Mutating a nanobody against an XRE family transcriptional regulator

The chemical problem at this site is to cover greasy side chains while also satisfying the charged groups and exposed backbone that lie among them. The target is an XRE family transcriptional regulator from Alphaproteobacteria, possibly just one domain of it, and the binder is a 121-residue nanobody. All structures and binding effects here are inferred by computation, and none has been observed experimentally.

Target sequence: MACSREQDDELDLLRRRQLLDASDLGGVIRLRRERLGIAQFELASLAGIDPGNLSKIERGSRRSHLDTYLKLCGILGIDLFAEARS

Starting nanobody: QVQLVETGGGLVQPGGSLRLSCAASGFTFSDYNFGWARQVPGKGLEWVSYITSGGSTLYQDSVKGRFTISRDNAKSTVYLQMNSLKPEDTAVYYCATKRPSSTGDNPEVSWGQGTQVTVSS

Modelled complex:
């Protein structure tokens, strides 16, 4: 075993990511929430969404509206950026 | 045993401010997450703000920019500064605490008895 799961999760949060689909962003949301020590229920309540839907969003098993992802990121302090290819 | 006591509620005009306090005892304060939830008559409870044991703060969209949660570990007290109050902020406000969550667990929430906030002209 090279690194603990906590160390691997921290390294993932430090790097910029190219988002290719909803599961990539769901994974970032999950990692940030867990790093903050917050249960899915608490985040779901703050965001005004069902905890079951939050679980699916974090696993990437359901598409959700972009507004929902933006709200979750805003609550968690995740900044999203768009960059045009040159 | 966990005890939480809220103070600072009252009647205030729209646009006014209130500061809620939550005094905690019976556990290691610095290890716990804290939050404020509110209950509007006839509706369910909702979290409005949350502060982690590490000091990170989270807010529901409707209060962001108007409410500020903070904690003072030395006094074992959590605060909610509520500015620019609106009639829709009228509710019983409860302080609540739980252990930080790990993957897959859902620690039980401990609740205070609540303090009434009324925003009316």
């Amino acid at each position: 075993m090279a690194c603990s799961r906590e160390q691997d999760d921290e390294l993932d949060l430090l790097r910029r990511r190219q988002l290719l689909d909803a599961s990539d962003l769901g994974g970032v949301i999950r990692l940030r929430r867990e790093r903050l020590g917050i249960a899915q229920f608490e985040l779901a309540s703050l965001a005004g969404i069902d905890p079951g839907n939050l679980s699916k969003i974090e696993r990437g098993s359901r598409r959700s509206h972009l507004d929902t992802y933006l709200k979750l990121c805003g609550i968690l302090g995740i900044d999203l950026f768009a960059e045009a290819r040159s | 045993q966990v005890q939480l006591v809220e103070t600072g509620g009252g009647l205030v005009q729209p646009g006014g401010s209130l500061r809620l306090s939550c005094a905690a005892s019976g556990f290691t304060f610095s290890d716990y997450n804290f939050g404020w939830a509110r209950q509007v008559p006839g509706k369910g409870l909702e979290w409005v703000s949350y502060i982690t044991s590490g000091g990170s703060t989270l807010y529901q969209d409707s209060v962001k920019g108007r409410f500020t949660i903070s904690r003072d570990n030395a006094k074992s007290t959590v605060y909610l500064q509520m500015n620019s109050l609106k009639p829709e902020d009228t509710a019983v406000y409860y302080c609540a605490t739980k252990r930080p969550s790990s993957t897959g667990d859902n620690p039980e929430v401990s609740w205070g008895q609540g303090t009434q906030v009324t925003v009316s002209s």

Numbering runs sequentially along each chain and follows no antibody scheme. On the target, Leu36, Ile38, Leu46 and Ile75 supply hydrophobic surface, Glu34, Glu42 and Lys71 supply charge, and Gly37 to Ala39 form a loop between helices. The starting nanobody meets this surface with all three CDRs and some framework. Each mutant is compared with the parent sequence, meaning the best design up to that point.

1. p.Thr103Asn is evaluated for its effect on binding, and the predicted call is favorable. In CDR3, Thr103 hydrogen bonds to the target's Glu34, whereas Asn103 makes no lasting target contact. That bond seems dispensable, though the contacts don't explain the gain. Asn103 joins the parent sequence.

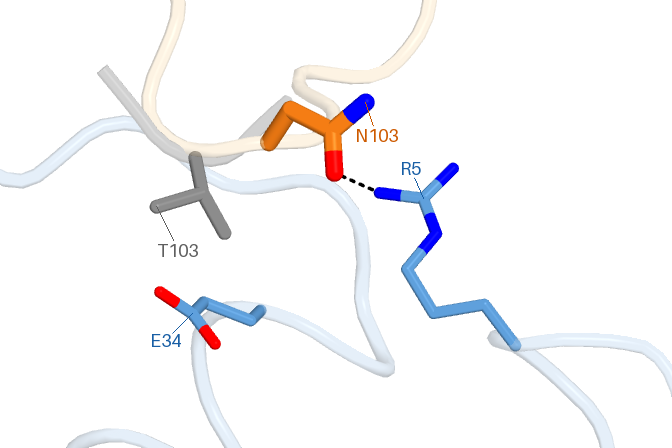
p.Thr103Asn near target Arg5 and Glu34, with the old side chain gray, the new one orange and target residues blue, as in all close-ups. The close-ups each come from a single predicted structure, whose polar contacts are dashed; the description keeps to bonds found in a majority of the models.

2. Against the target, the p.Thr52Trp mutant is predicted to perform far worse than the parent sequence. Thr52 in CDR2 rests against the target's Leu36 and Ile38, but with tryptophan no reliable binding arrangement emerges. The indole may simply be too large for the space.

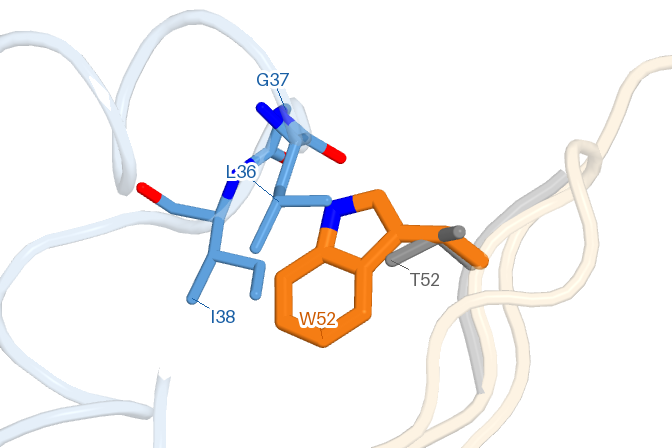
p.Thr52Trp laid onto the parent's pose, with target Leu36, Gly37 and Ile38.

3. In the modelling, p.Ser101Asp appears to compromise binding severely. Ser101 in CDR3 makes a backbone-to-backbone hydrogen bond with target Gly37 and touches Ile38 and Ala39. The aspartate mutant has no convincing docked position. A carboxylate is costly to strip of water, and this uncharged loop probably offers little in return.

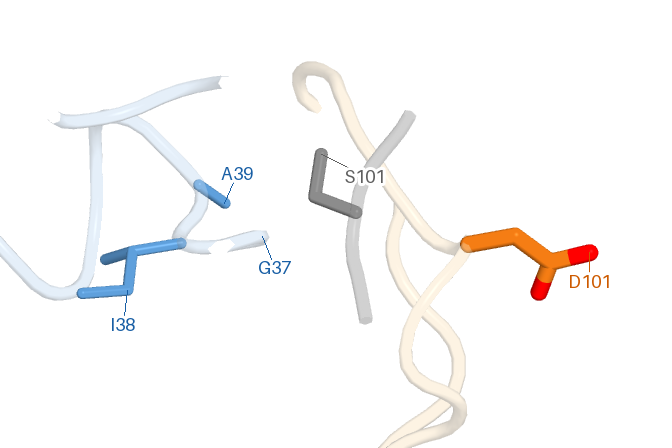
p.Ser101Asp overlaid on the parent's pose, beside target Gly37, Ile38 and Ala39.

4. For p.Ser101Tyr, the computed call on binding is favorable. Tyr101 keeps serine's backbone hydrogen bond and its contacts with target Ile38 and Ala39, and now packs against Gly37 too. Glycine leaves the main chain exposed, so a large neutral residue can plausibly cover more of this loop. Tyr101 is carried forward alongside Asn103.

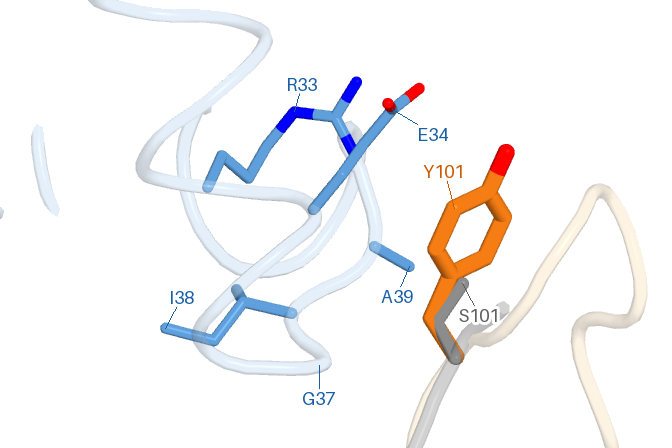
p.Ser101Tyr with target Arg33, Glu34, Gly37, Ile38 and Ala39.

5. The p.Asp31Ser mutant is expected to bind about on par with the parent sequence. Neither aspartate nor serine at this CDR1 position holds a contact with the target, which fits the indifference to losing a charge. Asp31 stays.

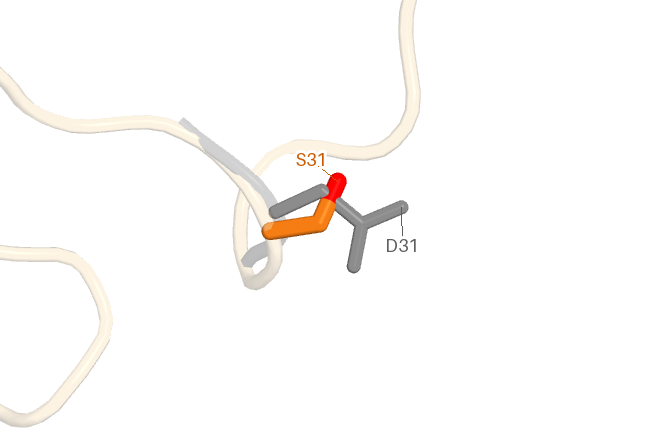
p.Asp31Ser, with no target residue near enough to draw.

6. By prediction, p.Thr52Leu weakens binding sharply. Leucine reaches the same target residues as threonine, Leu36 and Ile38, so the contacts alone don't account for it. Matching grease with grease sounds reasonable, but leucine is longer and has no hydroxyl, and either difference could matter. Thr52 stays.

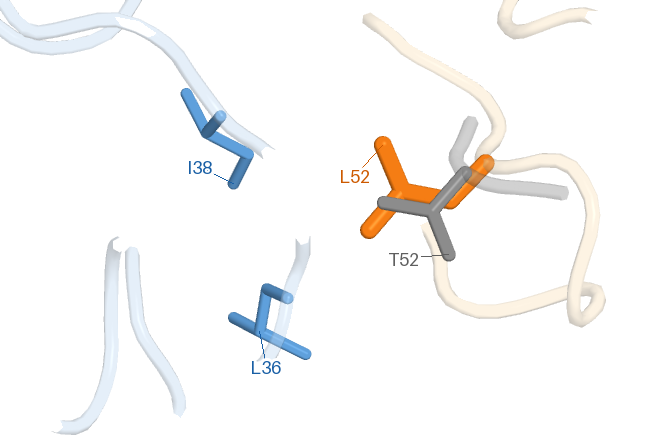
p.Thr52Leu next to target Leu36 and Ile38.

7. With p.Leu58Ile, the predicted verdict on binding is strongly unfavorable. Both isomers at this CDR2 position contact the target's Ile38, Leu46 and Ile75, and the mutant even gains a salt bridge from framework Asp61 to target Lys71. My inference is that moving the branch toward the backbone spoils the hydrophobic fit by more than the ion pair repays.

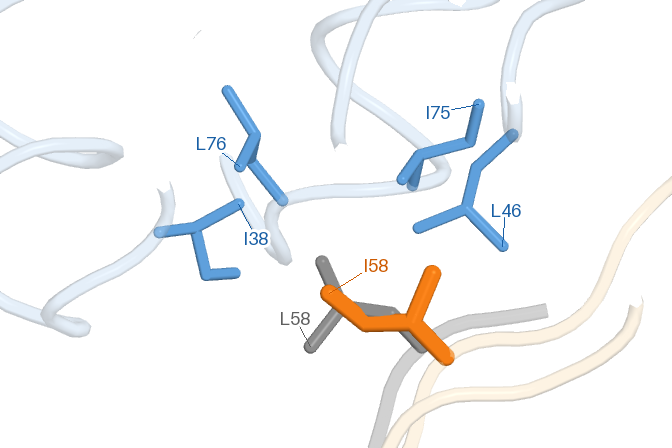
p.Leu58Ile among target Ile38, Leu46, Ile75 and Leu76.

8. The p.Tyr59Thr mutant is modelled as binding far worse than the parent sequence. Tyr59 in CDR2 only grazes target Leu46 and Ile75, and threonine retains just the faint contact with Leu46. So small a change at the interface doesn't readily explain so large a drop.

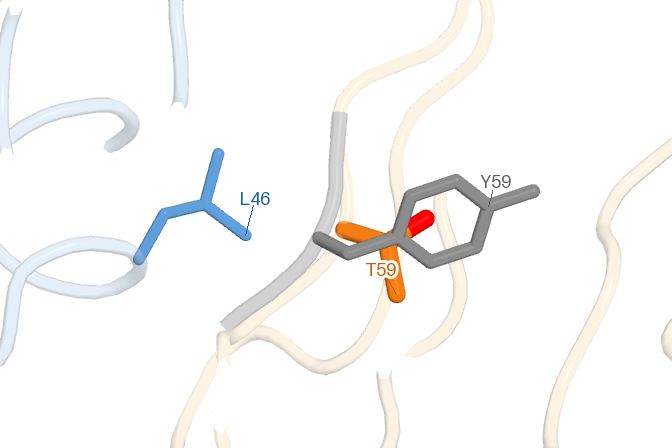
p.Tyr59Thr near target Leu46.

9. Computationally, p.Asn106Ser appears to compromise binding. This CDR3 position brushes the target's Ala39 both before and after the mutation, so the contacts give no clear reason. Asparagine might help shape the binder's loop, but that is a guess. Asn106 is retained.

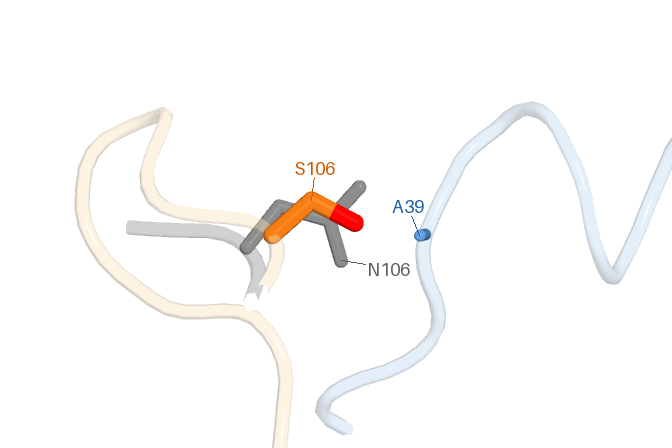
p.Asn106Ser near target Ala39.

10. The predicted effect of p.Pro100Asp on binding is strongly unfavorable. Pro100 in CDR3 lies against target Gly37, and the mutant yields no trustworthy complex. Proline restricts the backbone right beside the hydrogen bond made by Tyr101. Aspartate likely loosens that stretch while bringing charge to a neutral surface.

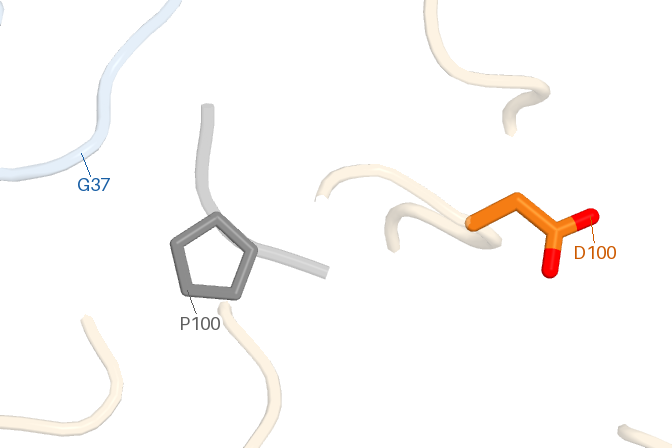
p.Pro100Asp placed on the parent's pose, opposite target Gly37.

11. Against the target, p.Thr52Ser is predicted to fare much worse than the parent sequence. Serine keeps the hydroxyl but lacks the methyl, and threonine's contacts with target Leu36 and Ile38 give way to an uncertain binding mode. Since larger residues also lose out, the position seems to need a close fit that a hydroxyl alone can't supply.

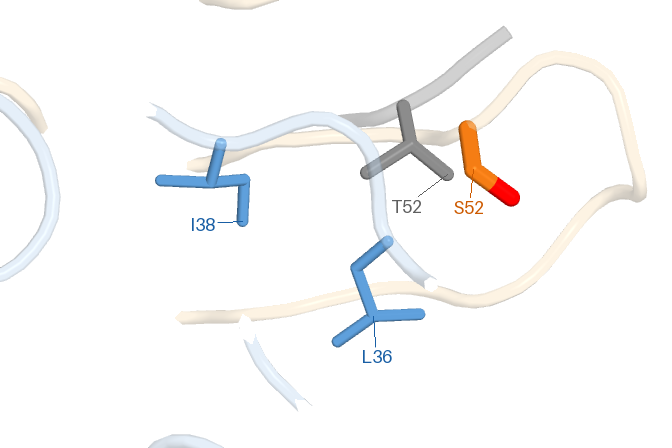
p.Thr52Ser with target Leu36 and Ile38.

12. In the calculations, p.Leu58Val appears to cost a great deal of binding. Valine still touches target Ile38, Leu46 and Ile75, but the binder's Thr52 loses its contact with Ile38. Valine is shorter than leucine and, like isoleucine, branches at the beta carbon, so it may seat CDR2 differently on the patch.

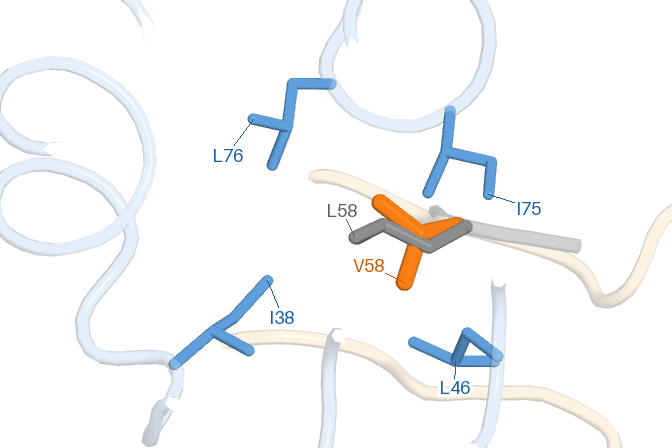
p.Leu58Val among target Ile38, Leu46, Ile75 and Leu76.

13. For p.Tyr50Arg, the modelled call on binding is strongly unfavorable. Tyr50 in CDR2 packs against target Ile38 and Glu42 and hydrogen bonds to the latter, while the arginine mutant finds no dependable pose. Arginine could pair with a glutamate in principle, but the binder's Lys98 already does that, and a flexible cation probably replaces the ring's packing poorly.

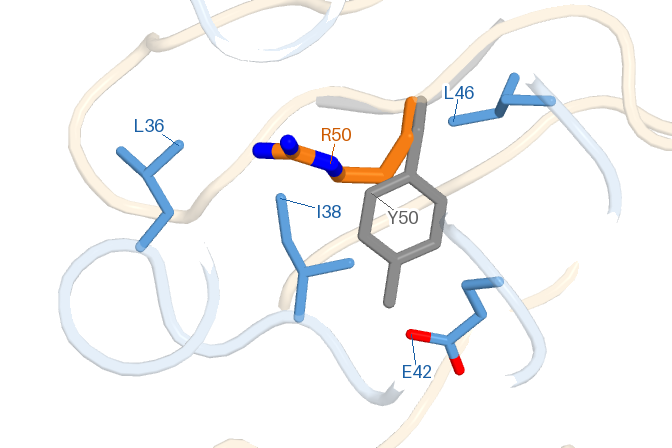
p.Tyr50Arg laid onto the parent's pose, with target Leu36, Ile38, Glu42 and Leu46.

14. The p.Tyr50Pro mutant is expected to bind far more weakly than the parent sequence. No credible complex replaces the one in which tyrosine engages target Ile38 and Glu42. Proline has neither the aromatic ring nor the hydroxyl, and it may also distort the binder's beta strand.

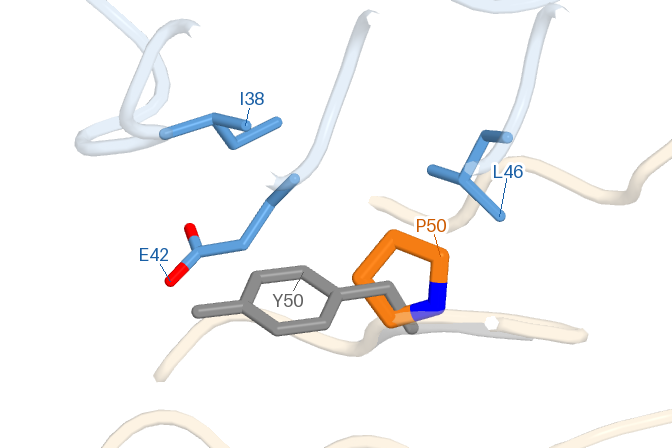
p.Tyr50Pro overlaid on the parent's pose, with target Ile38, Glu42 and Leu46.

15. As modelled, p.Leu58Gln appears to undermine binding badly. Leucine nestles among target Ile38, Leu46 and Ile75, whereas glutamine leaves the binder's placement unresolved. An amide would find few partners among those hydrocarbon side chains. Taken with isoleucine and valine, this suggests that both nonpolar character and shape count.

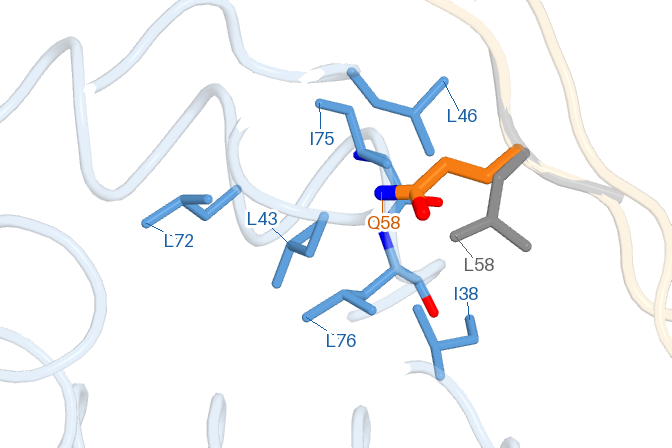
p.Leu58Gln placed on the parent's pose, with target Ile38, Leu43, Leu46, Leu72, Ile75 and Leu76.

16. For p.Tyr59Asp, the predicted call on binding is neutral. Aspartate skims target Leu46 and Ile75 much as tyrosine does. The ring therefore doesn't look essential, and its removal can't by itself explain the threonine result. With no clear gain, Tyr59 stays.

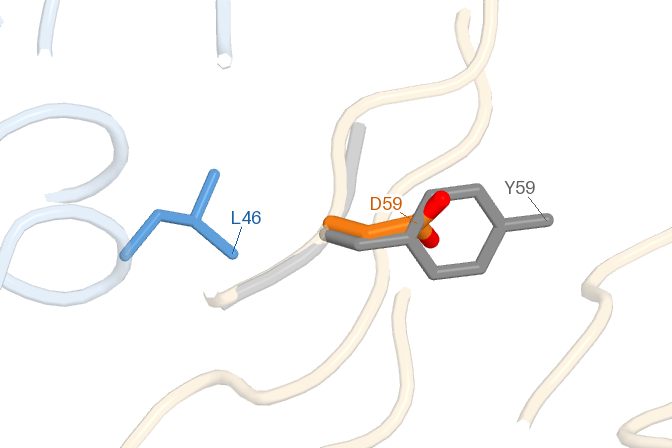
p.Tyr59Asp near target Leu46.

17. The p.Lys98Ser mutant is computed to bind far worse than the parent sequence. Lys98 in CDR3 lies along target Glu42 and forms a salt bridge with it, and the serine mutant has no well-defined docking. Serine lacks both reach and charge, which probably leaves the glutamate poorly compensated.

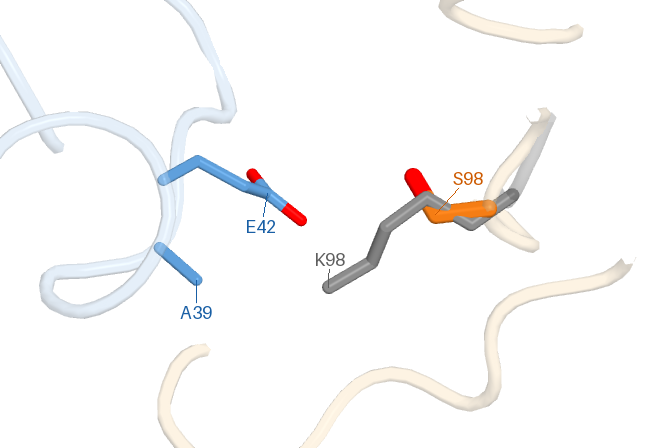
p.Lys98Ser laid onto the parent's pose, with target Ala39 and Glu42.

18. By prediction, p.Thr52Ile reduces binding greatly. Isoleucine preserves threonine's beta branching and its contacts with target Leu36 and Ile38, but swaps the hydroxyl for an ethyl group. Across all four substitutions, the simplest inference is that threonine's size, perhaps together with its mixed polarity, is what suits this spot.

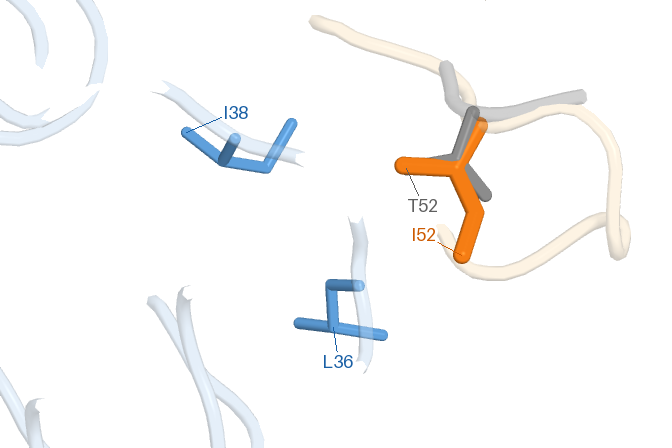
p.Thr52Ile next to target Leu36 and Ile38.

The best design overall is the mutant from paragraph 4, carrying p.Thr103Asn and p.Ser101Tyr. It is predicted to bind far better than the starting nanobody, although confidence in its modelled interface is only moderate.

Final nanobody: QVQLVETGGGLVQPGGSLRLSCAASGFTFSDYNFGWARQVPGKGLEWVSYITSGGSTLYQDSVKGRFTISRDNAKSTVYLQMNSLKPEDTAVYYCATKRPYSNGDNPEVSWGQGTQVTVSS

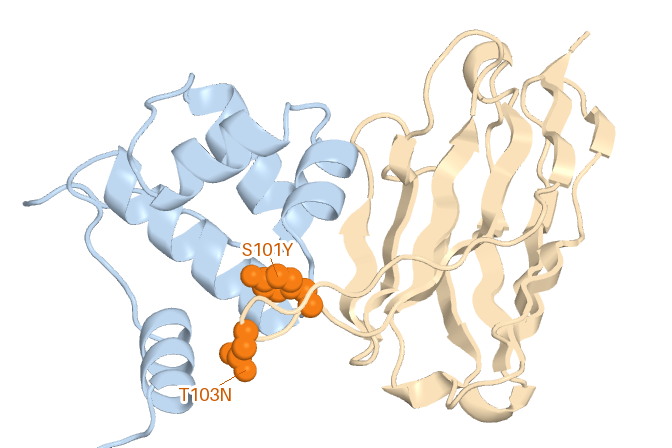
The whole final complex, with the target pale blue, the binder pale orange and the side chains that differ from the start as orange spheres.

So what does this target want? The predictions favor a precisely shaped cover for its hydrophobic surface: binder Leu58 against Ile38, Leu46 and Ile75, and Thr52 against Leu36 and Ile38. For the target's Glu42, they favor an aromatic hydrogen bond donor at binder position 50 and a long cation at 98, here tyrosine and lysine. Over the Gly37 loop, they favor Pro100 followed by a neutral residue that preserves the backbone hydrogen bond, with tyrosine preferred to serine. Asparagine is the preferred residue of those tried at 103 and 106, for unclear reasons.

The modelled interface also includes hydrogen bonds from binder Asn33, Trp47 and Lys64 to target Gly37, Ser45 and Gly74, respectively, and Trp47 packs against Glu42, Ser45 and Leu46. Those binder positions remain untested.

The predictions argue against aspartate at 100 or 101, resizing Thr52, putting beta-branched or polar residues at 58, and giving up Tyr50 or Lys98. Position 31 accepts serine and position 59 accepts aspartate, but threonine at 59 is best avoided. Even a conservative swap that keeps the same contact partners can carry a large predicted penalty on this surface.